A minibinder against a translationally-controlled tumor protein homolog

The starting design was a helical, 72-residue minibinder set against a eukaryotic homolog of translationally-controlled tumor protein. All structures and binding effects described here were predicted by a model, and none is an experimental result.

Target sequence: MLLYTDIITGDEMVSDAYPIQIVDDVIMEVDCQLVTKGATQVDIGANPSAEGGDDEGVEESGGEQVNNVVDSFRLQSTSFDKKSYLTYIKGYLKQIKAELAKSNPERIPAFEAGAQKFVKKVVGDFKNYDFYTGESMNPDGMIALLNFREDGVTPYFSLFKDGLKAVKL

Starting binder sequence: SEEEVMEAAERLEEMIRRGTSVERIQEYILEHEDNERVLERFLEIVEEETILEPMNRLRLAVFIRRKLEEFQ

Co-folded model of the target and the binder:
Amino acid sequence: MLLYTDIITGDEMVSDAYPIQIVDDVIMEVDCQLVTKGATQVDIGANPSAEGGDDEGVEESGGEQVNNVVDSFRLQSTSFDKKSYLTYIKGYLKQIKAELAKSNPERIPAFEAGAQKFVKKVVGDFKNYDFYTGESMNPDGMIALLNFREDGVTPYFSLFKDGLKAVKL
Amino acid sequence: SEEEVMEAAERLEEMIRRGTSVERIQEYILEHEDNERVLERFLEIVEEETILEPMNRLRLAVFIRRKLEEFQ
Repeated sequence: MLLYTDIITGDEMVSDAYPIQIVDDVIMEVDCQLVTKGATQVDIGANPSAEGGDDEGVEESGGEQVNNVVDSFRLQSTSFDKKSYLTYIKGYLKQIKAELAKSNPERIPAFEAGAQKFVKKVVGDFKNYDFYTGESMNPDGMIALLNFREDGVTPYFSLFKDGLKAVKL
Repeated sequence: SEEEVMEAAERLEEMIRRGTSVERIQEYILEHEDNERVLERFLEIVEEETILEPMNRLRLAVFIRRKLEEFQ
């Protein structure tokens, strides 16, 4: 299993336990699933509906829906308006280019081209994105962007591939 | 018509208040996919709705916005 960590903060962001595809050579898109949390507690006798096995109940979900990737990696919701995102992403892309200059300078032109395309896409569709930090909530770190697939049911995150480090587990 | 928009809006608001599943709400929205005015009103309701969990509000808002884009 490959774990992907933020090269700036070390935060665990995603893993290949979730469906991944690379878009425009710079973006890792990770499909998520909305799951019900808290409705399937371990039955330790504190769950009266399970005692008799008779709960035809209606405990429809019994709990909140959570995004499985958010839950697994403890990603933290944050907010941006268009201006603050553009300020953030300019600084972030500069950080990633600085890392690429040390590790793989030949990558920089492709990274810049893909990143500009992605940022233009995000700005043009800005209301349809929500924003998440890694667990540390470090303002210099990666922001994972949440949207929904065209099926209207599948959430997905967009993360900069060049901002992630793969760790084999 | 204006009456159709008002009637559809009232039904959506009722579904949200009753805790109707997001899947059922999406099915209801699709019943009106050819009516731009109804979809515009639905988007206003969803974006202002505080009863919806934030993830579900985003899911519904994105769903409606993409349908509205088909009219452009």

The binder rested mainly on its helix 4. There M55, L58, R59 and V62 covered a target surface that included L34, N128, D130, L146, F148 and V153. Binder R65 and R66 hydrogen-bonded to the target around N128 and N147, while binder Q26 and R59 bonded to the backbone of target G152. Binder E53 and E69 sat near like charges, target E64 and D125 respectively.

The first variant, G19->R, was predicted to be strongly deleterious. The binder's loop glycine had no stable contact with the target, yet the variant could not be placed reliably. The contacts did not explain this.

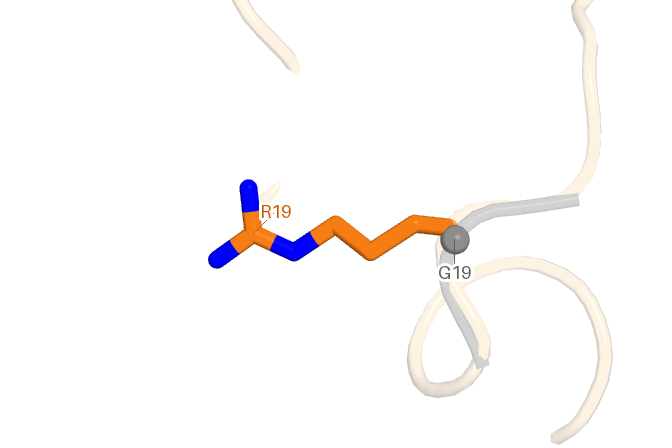
G19->R overlaid on the earlier pose, with the old residue gray, the new one orange, and no target residue (otherwise blue) near enough to draw. Only one of the repeated predictions is pictured each time, with dashes for its possible hydrogen bonds; the text counts only contacts that most of the models share.

With R59->Y, predicted affinity fell sharply. The arginine had lain against target F148 and V153 while bonding to the G152 backbone. No dependable binding mode emerged with tyrosine, whose rigid ring may fit poorly where a flexible chain had been.

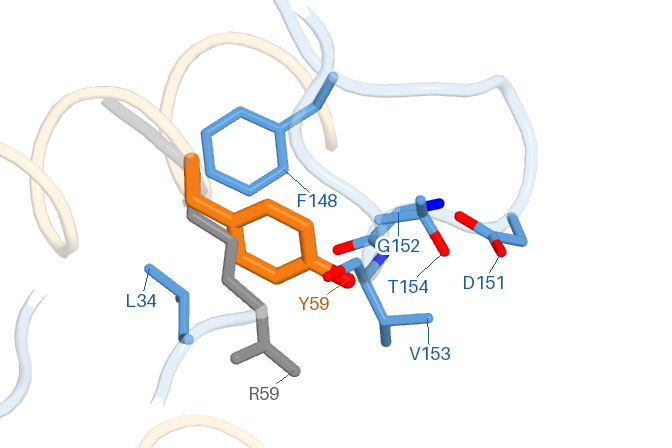
R59->Y overlaid on the earlier pose, near target L34, F148, G152 and V153.

L58->F + V62->A came out far behind in the prediction. Binder L58 had nestled among target N128, D130, L146 and F148, with binder V62 against N128. The variant's placement was uncertain, perhaps through crowding by phenylalanine, lost packing at alanine, or both.

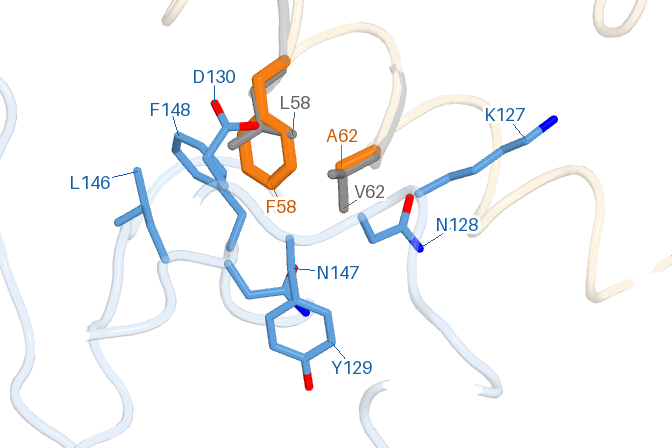
L58->F + V62->A on the earlier pose, with target N128, D130, L146 and F148.

S21->P + E53->D gave a predicted gain and became the incumbent. Binder position 21 made no lasting contact before or after. The shorter acid at 53 grazed target Q65 and may have eased repulsion from target E64, though proline could also have helped by stiffening its loop.

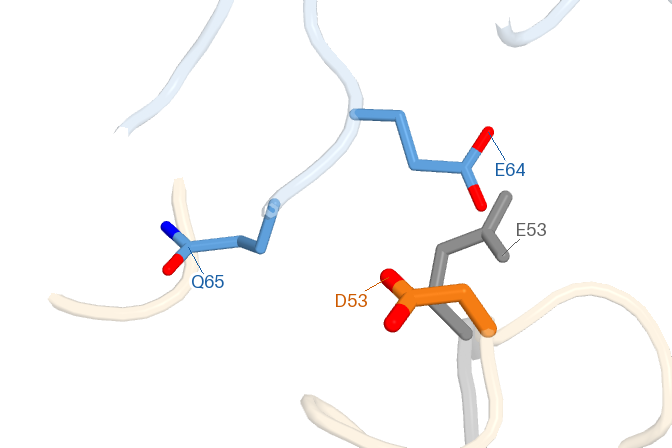
E53->D beside target E64 and Q65.

Predicted binding was greatly reduced by R59->N + V62->I, and the complex was poorly defined. Asparagine was probably too short to reproduce the arginine's reach across target F148 and V153, but the larger isoleucine facing target N128 may have contributed.

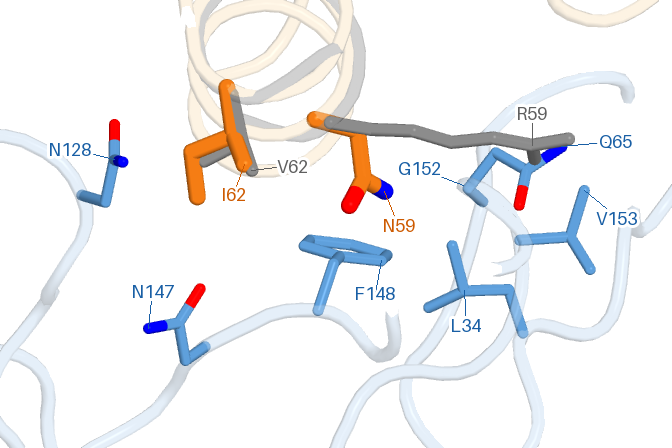
R59->N + V62->I on the earlier pose, with target N128, F148, G152 and V153.

R66->E alone brought a large predicted loss. The arginine had hydrogen-bonded to target N147 and the backbone of F148 and R149. A glutamate side chain cannot donate such bonds, which plausibly explains why no convincing pose remained.

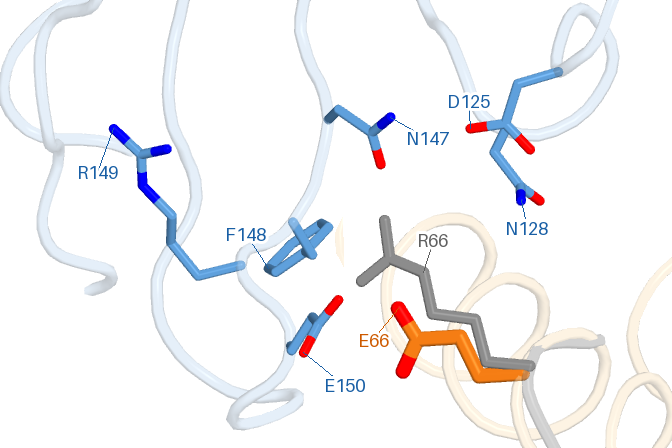
R66->E on the earlier pose, facing target N147, F148 and R149.

R65->D was predicted to be highly deleterious. Binder R65 had leaned on target K127 and bonded to its backbone and to N128. The variant had no reliable placement, possibly because aspartate lacks both the reach and the donors, and adds negative charge in the vicinity of target D125.

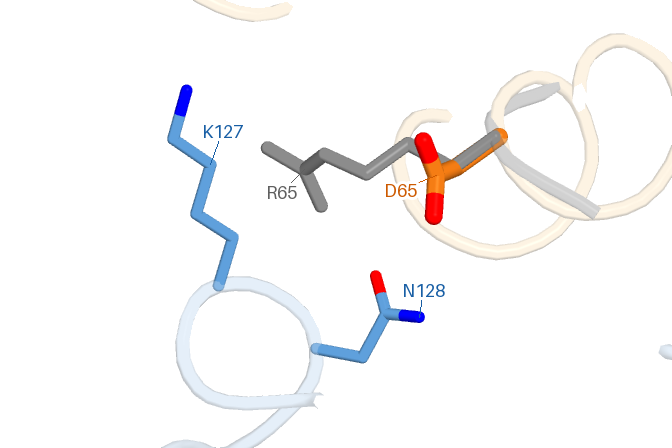
R65->D on the earlier pose, next to target K127 and N128.

For R59->A + V62->G + F63->R, predicted affinity dropped steeply and the pose became uncertain. The first two mutations removed side chains that had covered target F148, V153 and N128, and glycine may have loosened helix 4. Binder F63 had only brushed target G152, and its share could not be separated.

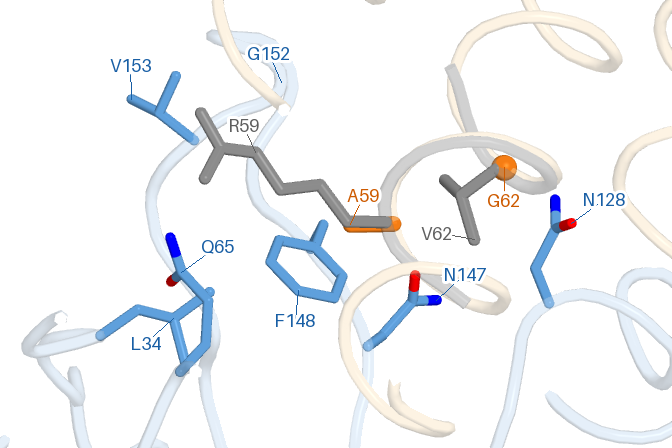
R59->A + V62->G on the earlier pose, with target N128, F148 and V153.

L58->H came out far ahead in the prediction and was carried forward. Histidine kept the leucine's packing against target D130, L146 and F148 while adding hydrogen bonds to D130 and the N128 backbone. This partly polar site apparently suited a ring that could both pack and bond. Nearby, binder M55 exchanged target L146 and F148 for Q65, and binder V62 gained contact with target F148.

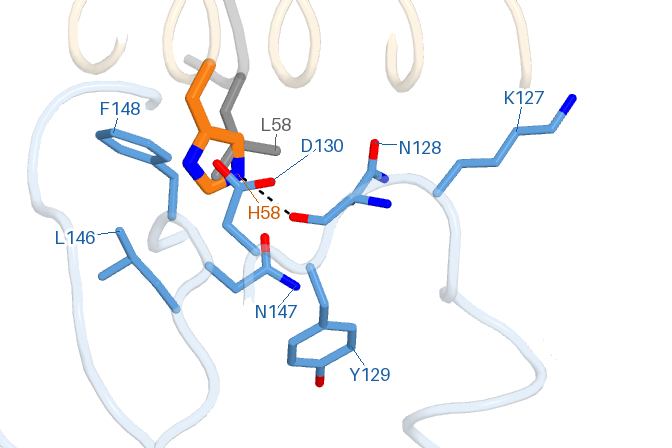
L58->H among target N128, D130, L146 and F148.

I64->V was predicted to be roughly neutral, so the incumbent stayed. Neither side chain engaged the target consistently, in keeping with the small effect of removing a methyl group.

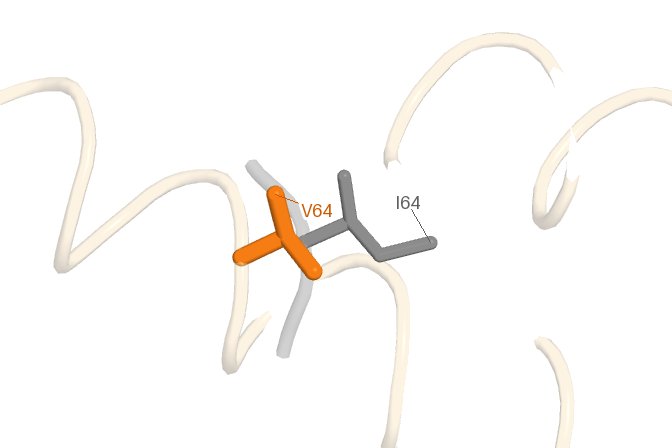
I64->V, with no target residue close enough to be drawn.

A large predicted loss followed E23->Q + R65->P + E69->A, which left the binding mode unresolved. Binder E23 had made no steady contact. Proline removed the arginine's hold on target K127 and probably distorted helix 4, outweighing any relief from removing the acid near target D125.

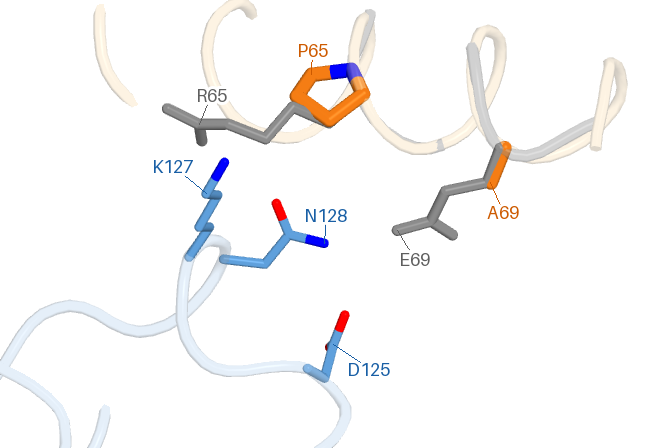
R65->P + E69->A on the earlier pose, with target D125, K127 and N128.

D53->K + N56->S + V62->A greatly reduced predicted binding. In the incumbent, binder D53 lay against target E64 and Q65 and bonded to the Q65 backbone, binder N56 also met Q65, and binder V62 covered target N128 and F148. The variant could not be positioned with confidence, and any of the mutations might have been responsible.

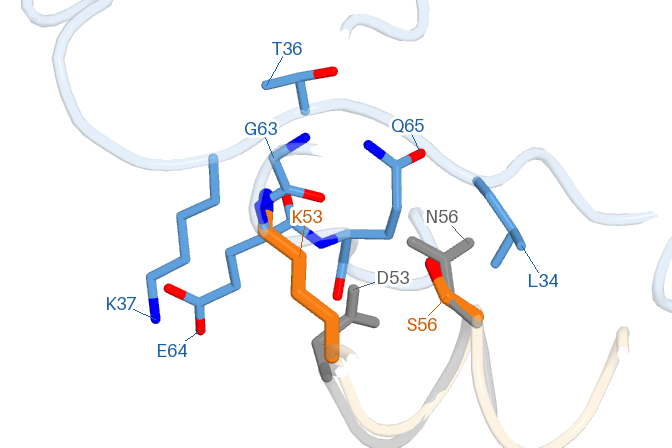
D53->K + N56->S on the earlier pose, near target L34, E64 and Q65.

G19->R + E70->P was predicted to be beneficial and became the incumbent. Binder G19 had by now been skimming target S61 and G62, whereas arginine packed against target E59. Binder position 70 had no stable contact in either form. Since G19->R alone had fared badly in the starting design, its effect may have depended on the proline or on the mutations accepted in between.

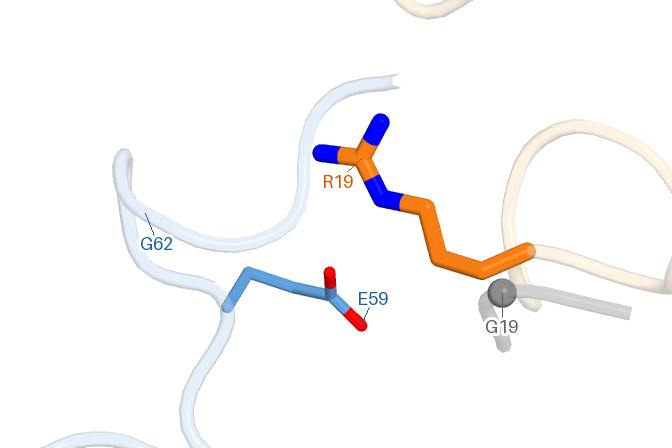
G19->R with target E59 and G62.

R19->W + V62->D fell far behind in the prediction, without a trustworthy pose. Tryptophan removed a positive charge beside target E59, and aspartate put a negative one where valine had met target N128 and F148. Burying an acid against that aromatic ring was a plausible cost, though it was not tested alone.

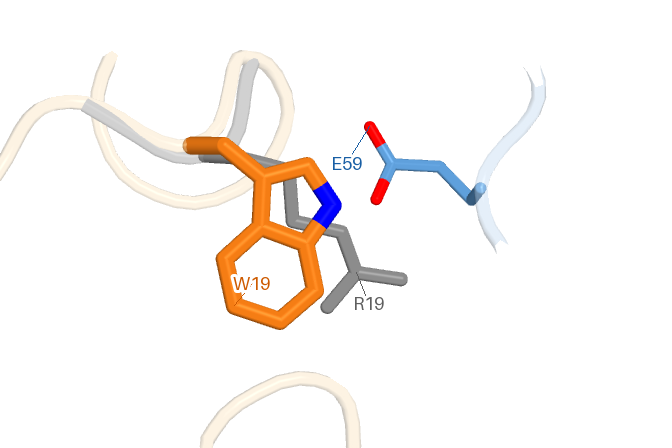
R19->W on the earlier pose, beside target E59.

Predicted affinity fell heavily with N56->R + H58->R + R66->K, and the binder's position was left in doubt. Binder N56 had only lightly touched target L34 and Q65. More likely causes were a poor fit of arginine in the histidine's site by target D130, or lysine's inability to reproduce the bonds to target N147, F148 and R149.

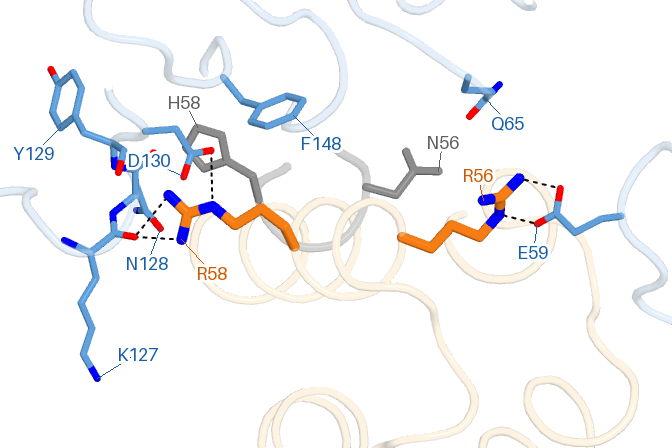
N56->R + H58->R with target Q65, N128, D130 and F148.

S1->G + V22->A + P54->H improved predicted binding, and all three mutations were kept. Binder positions 1 and 22 had no regular target contact before or after. Neither had P54, but histidine there hydrogen-bonded to target D130, and binder M55 regained target L146. These contacts offered the likeliest explanation, although no variant isolated P54->H.

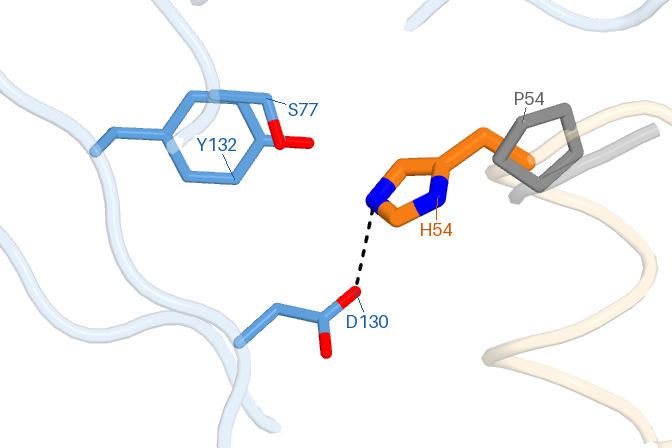
P54->H near target S77, D130 and Y132.

Q26->M + R65->M was strongly deleterious in the prediction. Binder Q26 had bonded to the backbone of target G152, and binder R65 to target N128 and the K127 backbone. Methionine offers length without hydrogen-bond donors, which may be why no well-defined complex was found.

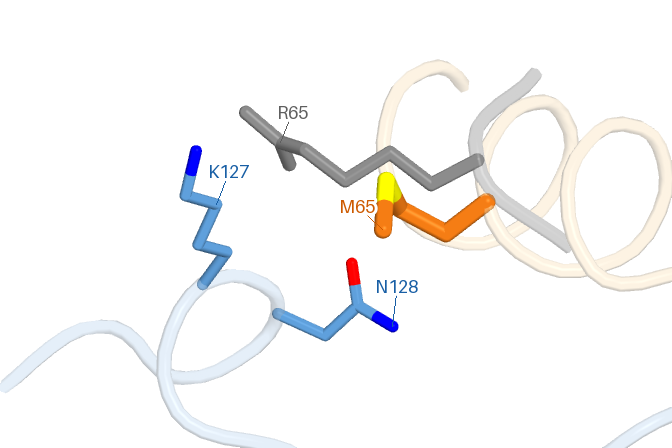
R65->M on the earlier pose, with target K127 and N128.

R19->K + R59->I produced a large predicted loss. Binder R19 had made a backbone-to-backbone hydrogen bond with target G62, whereas lysine merely grazed target E59. Isoleucine met target L34 and F148 in place of F148 and V153. Binder H54 and F63 gained packing on target D130 and V153 respectively, but binder Q26 lost its bond to target G152, and binder D53 lost its packing on target E64 and its bond to Q65. This suggested a shift across the interface.

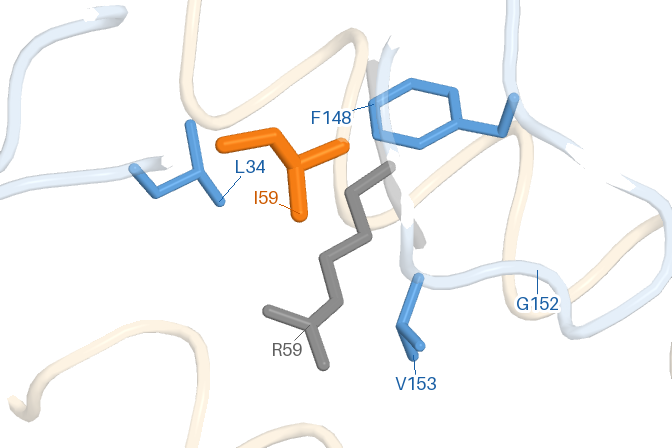
R59->I among target L34, F148, G152 and V153.

The best design overall carried S1->G + G19->R + S21->P + V22->A + E53->D + P54->H + L58->H + E70->P. It came out far ahead of the starting design in the prediction, with a confidently modelled interface.

Final binder sequence: GEEEVMEAAERLEEMIRRRTPAERIQEYILEHEDNERVLERFLEIVEEETILDHMNRHRLAVFIRRKLEPFQ

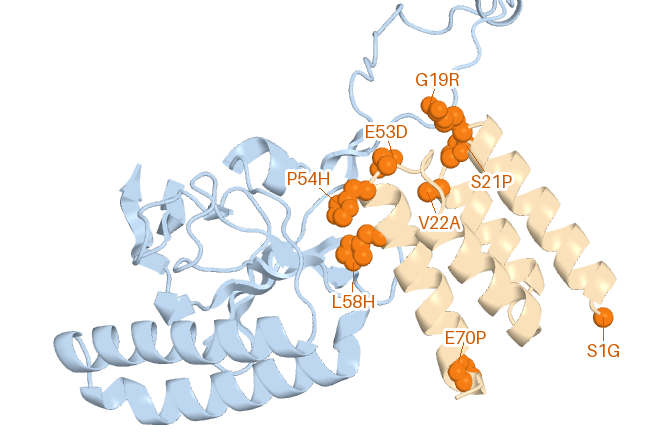
The final complex, with the target pale blue, the binder pale orange, and side chains that differ from the start as orange spheres.

Against this target, the predictions favor a helix that covers the hydrophobic patch at target L34, L146, F148 and V153 while hydrogen-bonding to its polar rim. On the binder, that means methionine at 55, a long arginine at 59 and a compact valine at 62 for packing. Histidine at 58, the clearest individual gain, both packs and bonds to target D130, and arginines at 65 and 66 donate bonds to exposed target backbone. Binder R19, Q26, D53 and H54 add surrounding polar contacts, though the support for each comes from combined mutations.

The predictions disfavor acids at binder positions 65 and 66, and every variant that replaced R59, V62, R65 or R66 fell far behind, with the caveat that V62 was never changed alone. They favor keeping that helical face intact and adding hydrogen bonds where the packing can be preserved.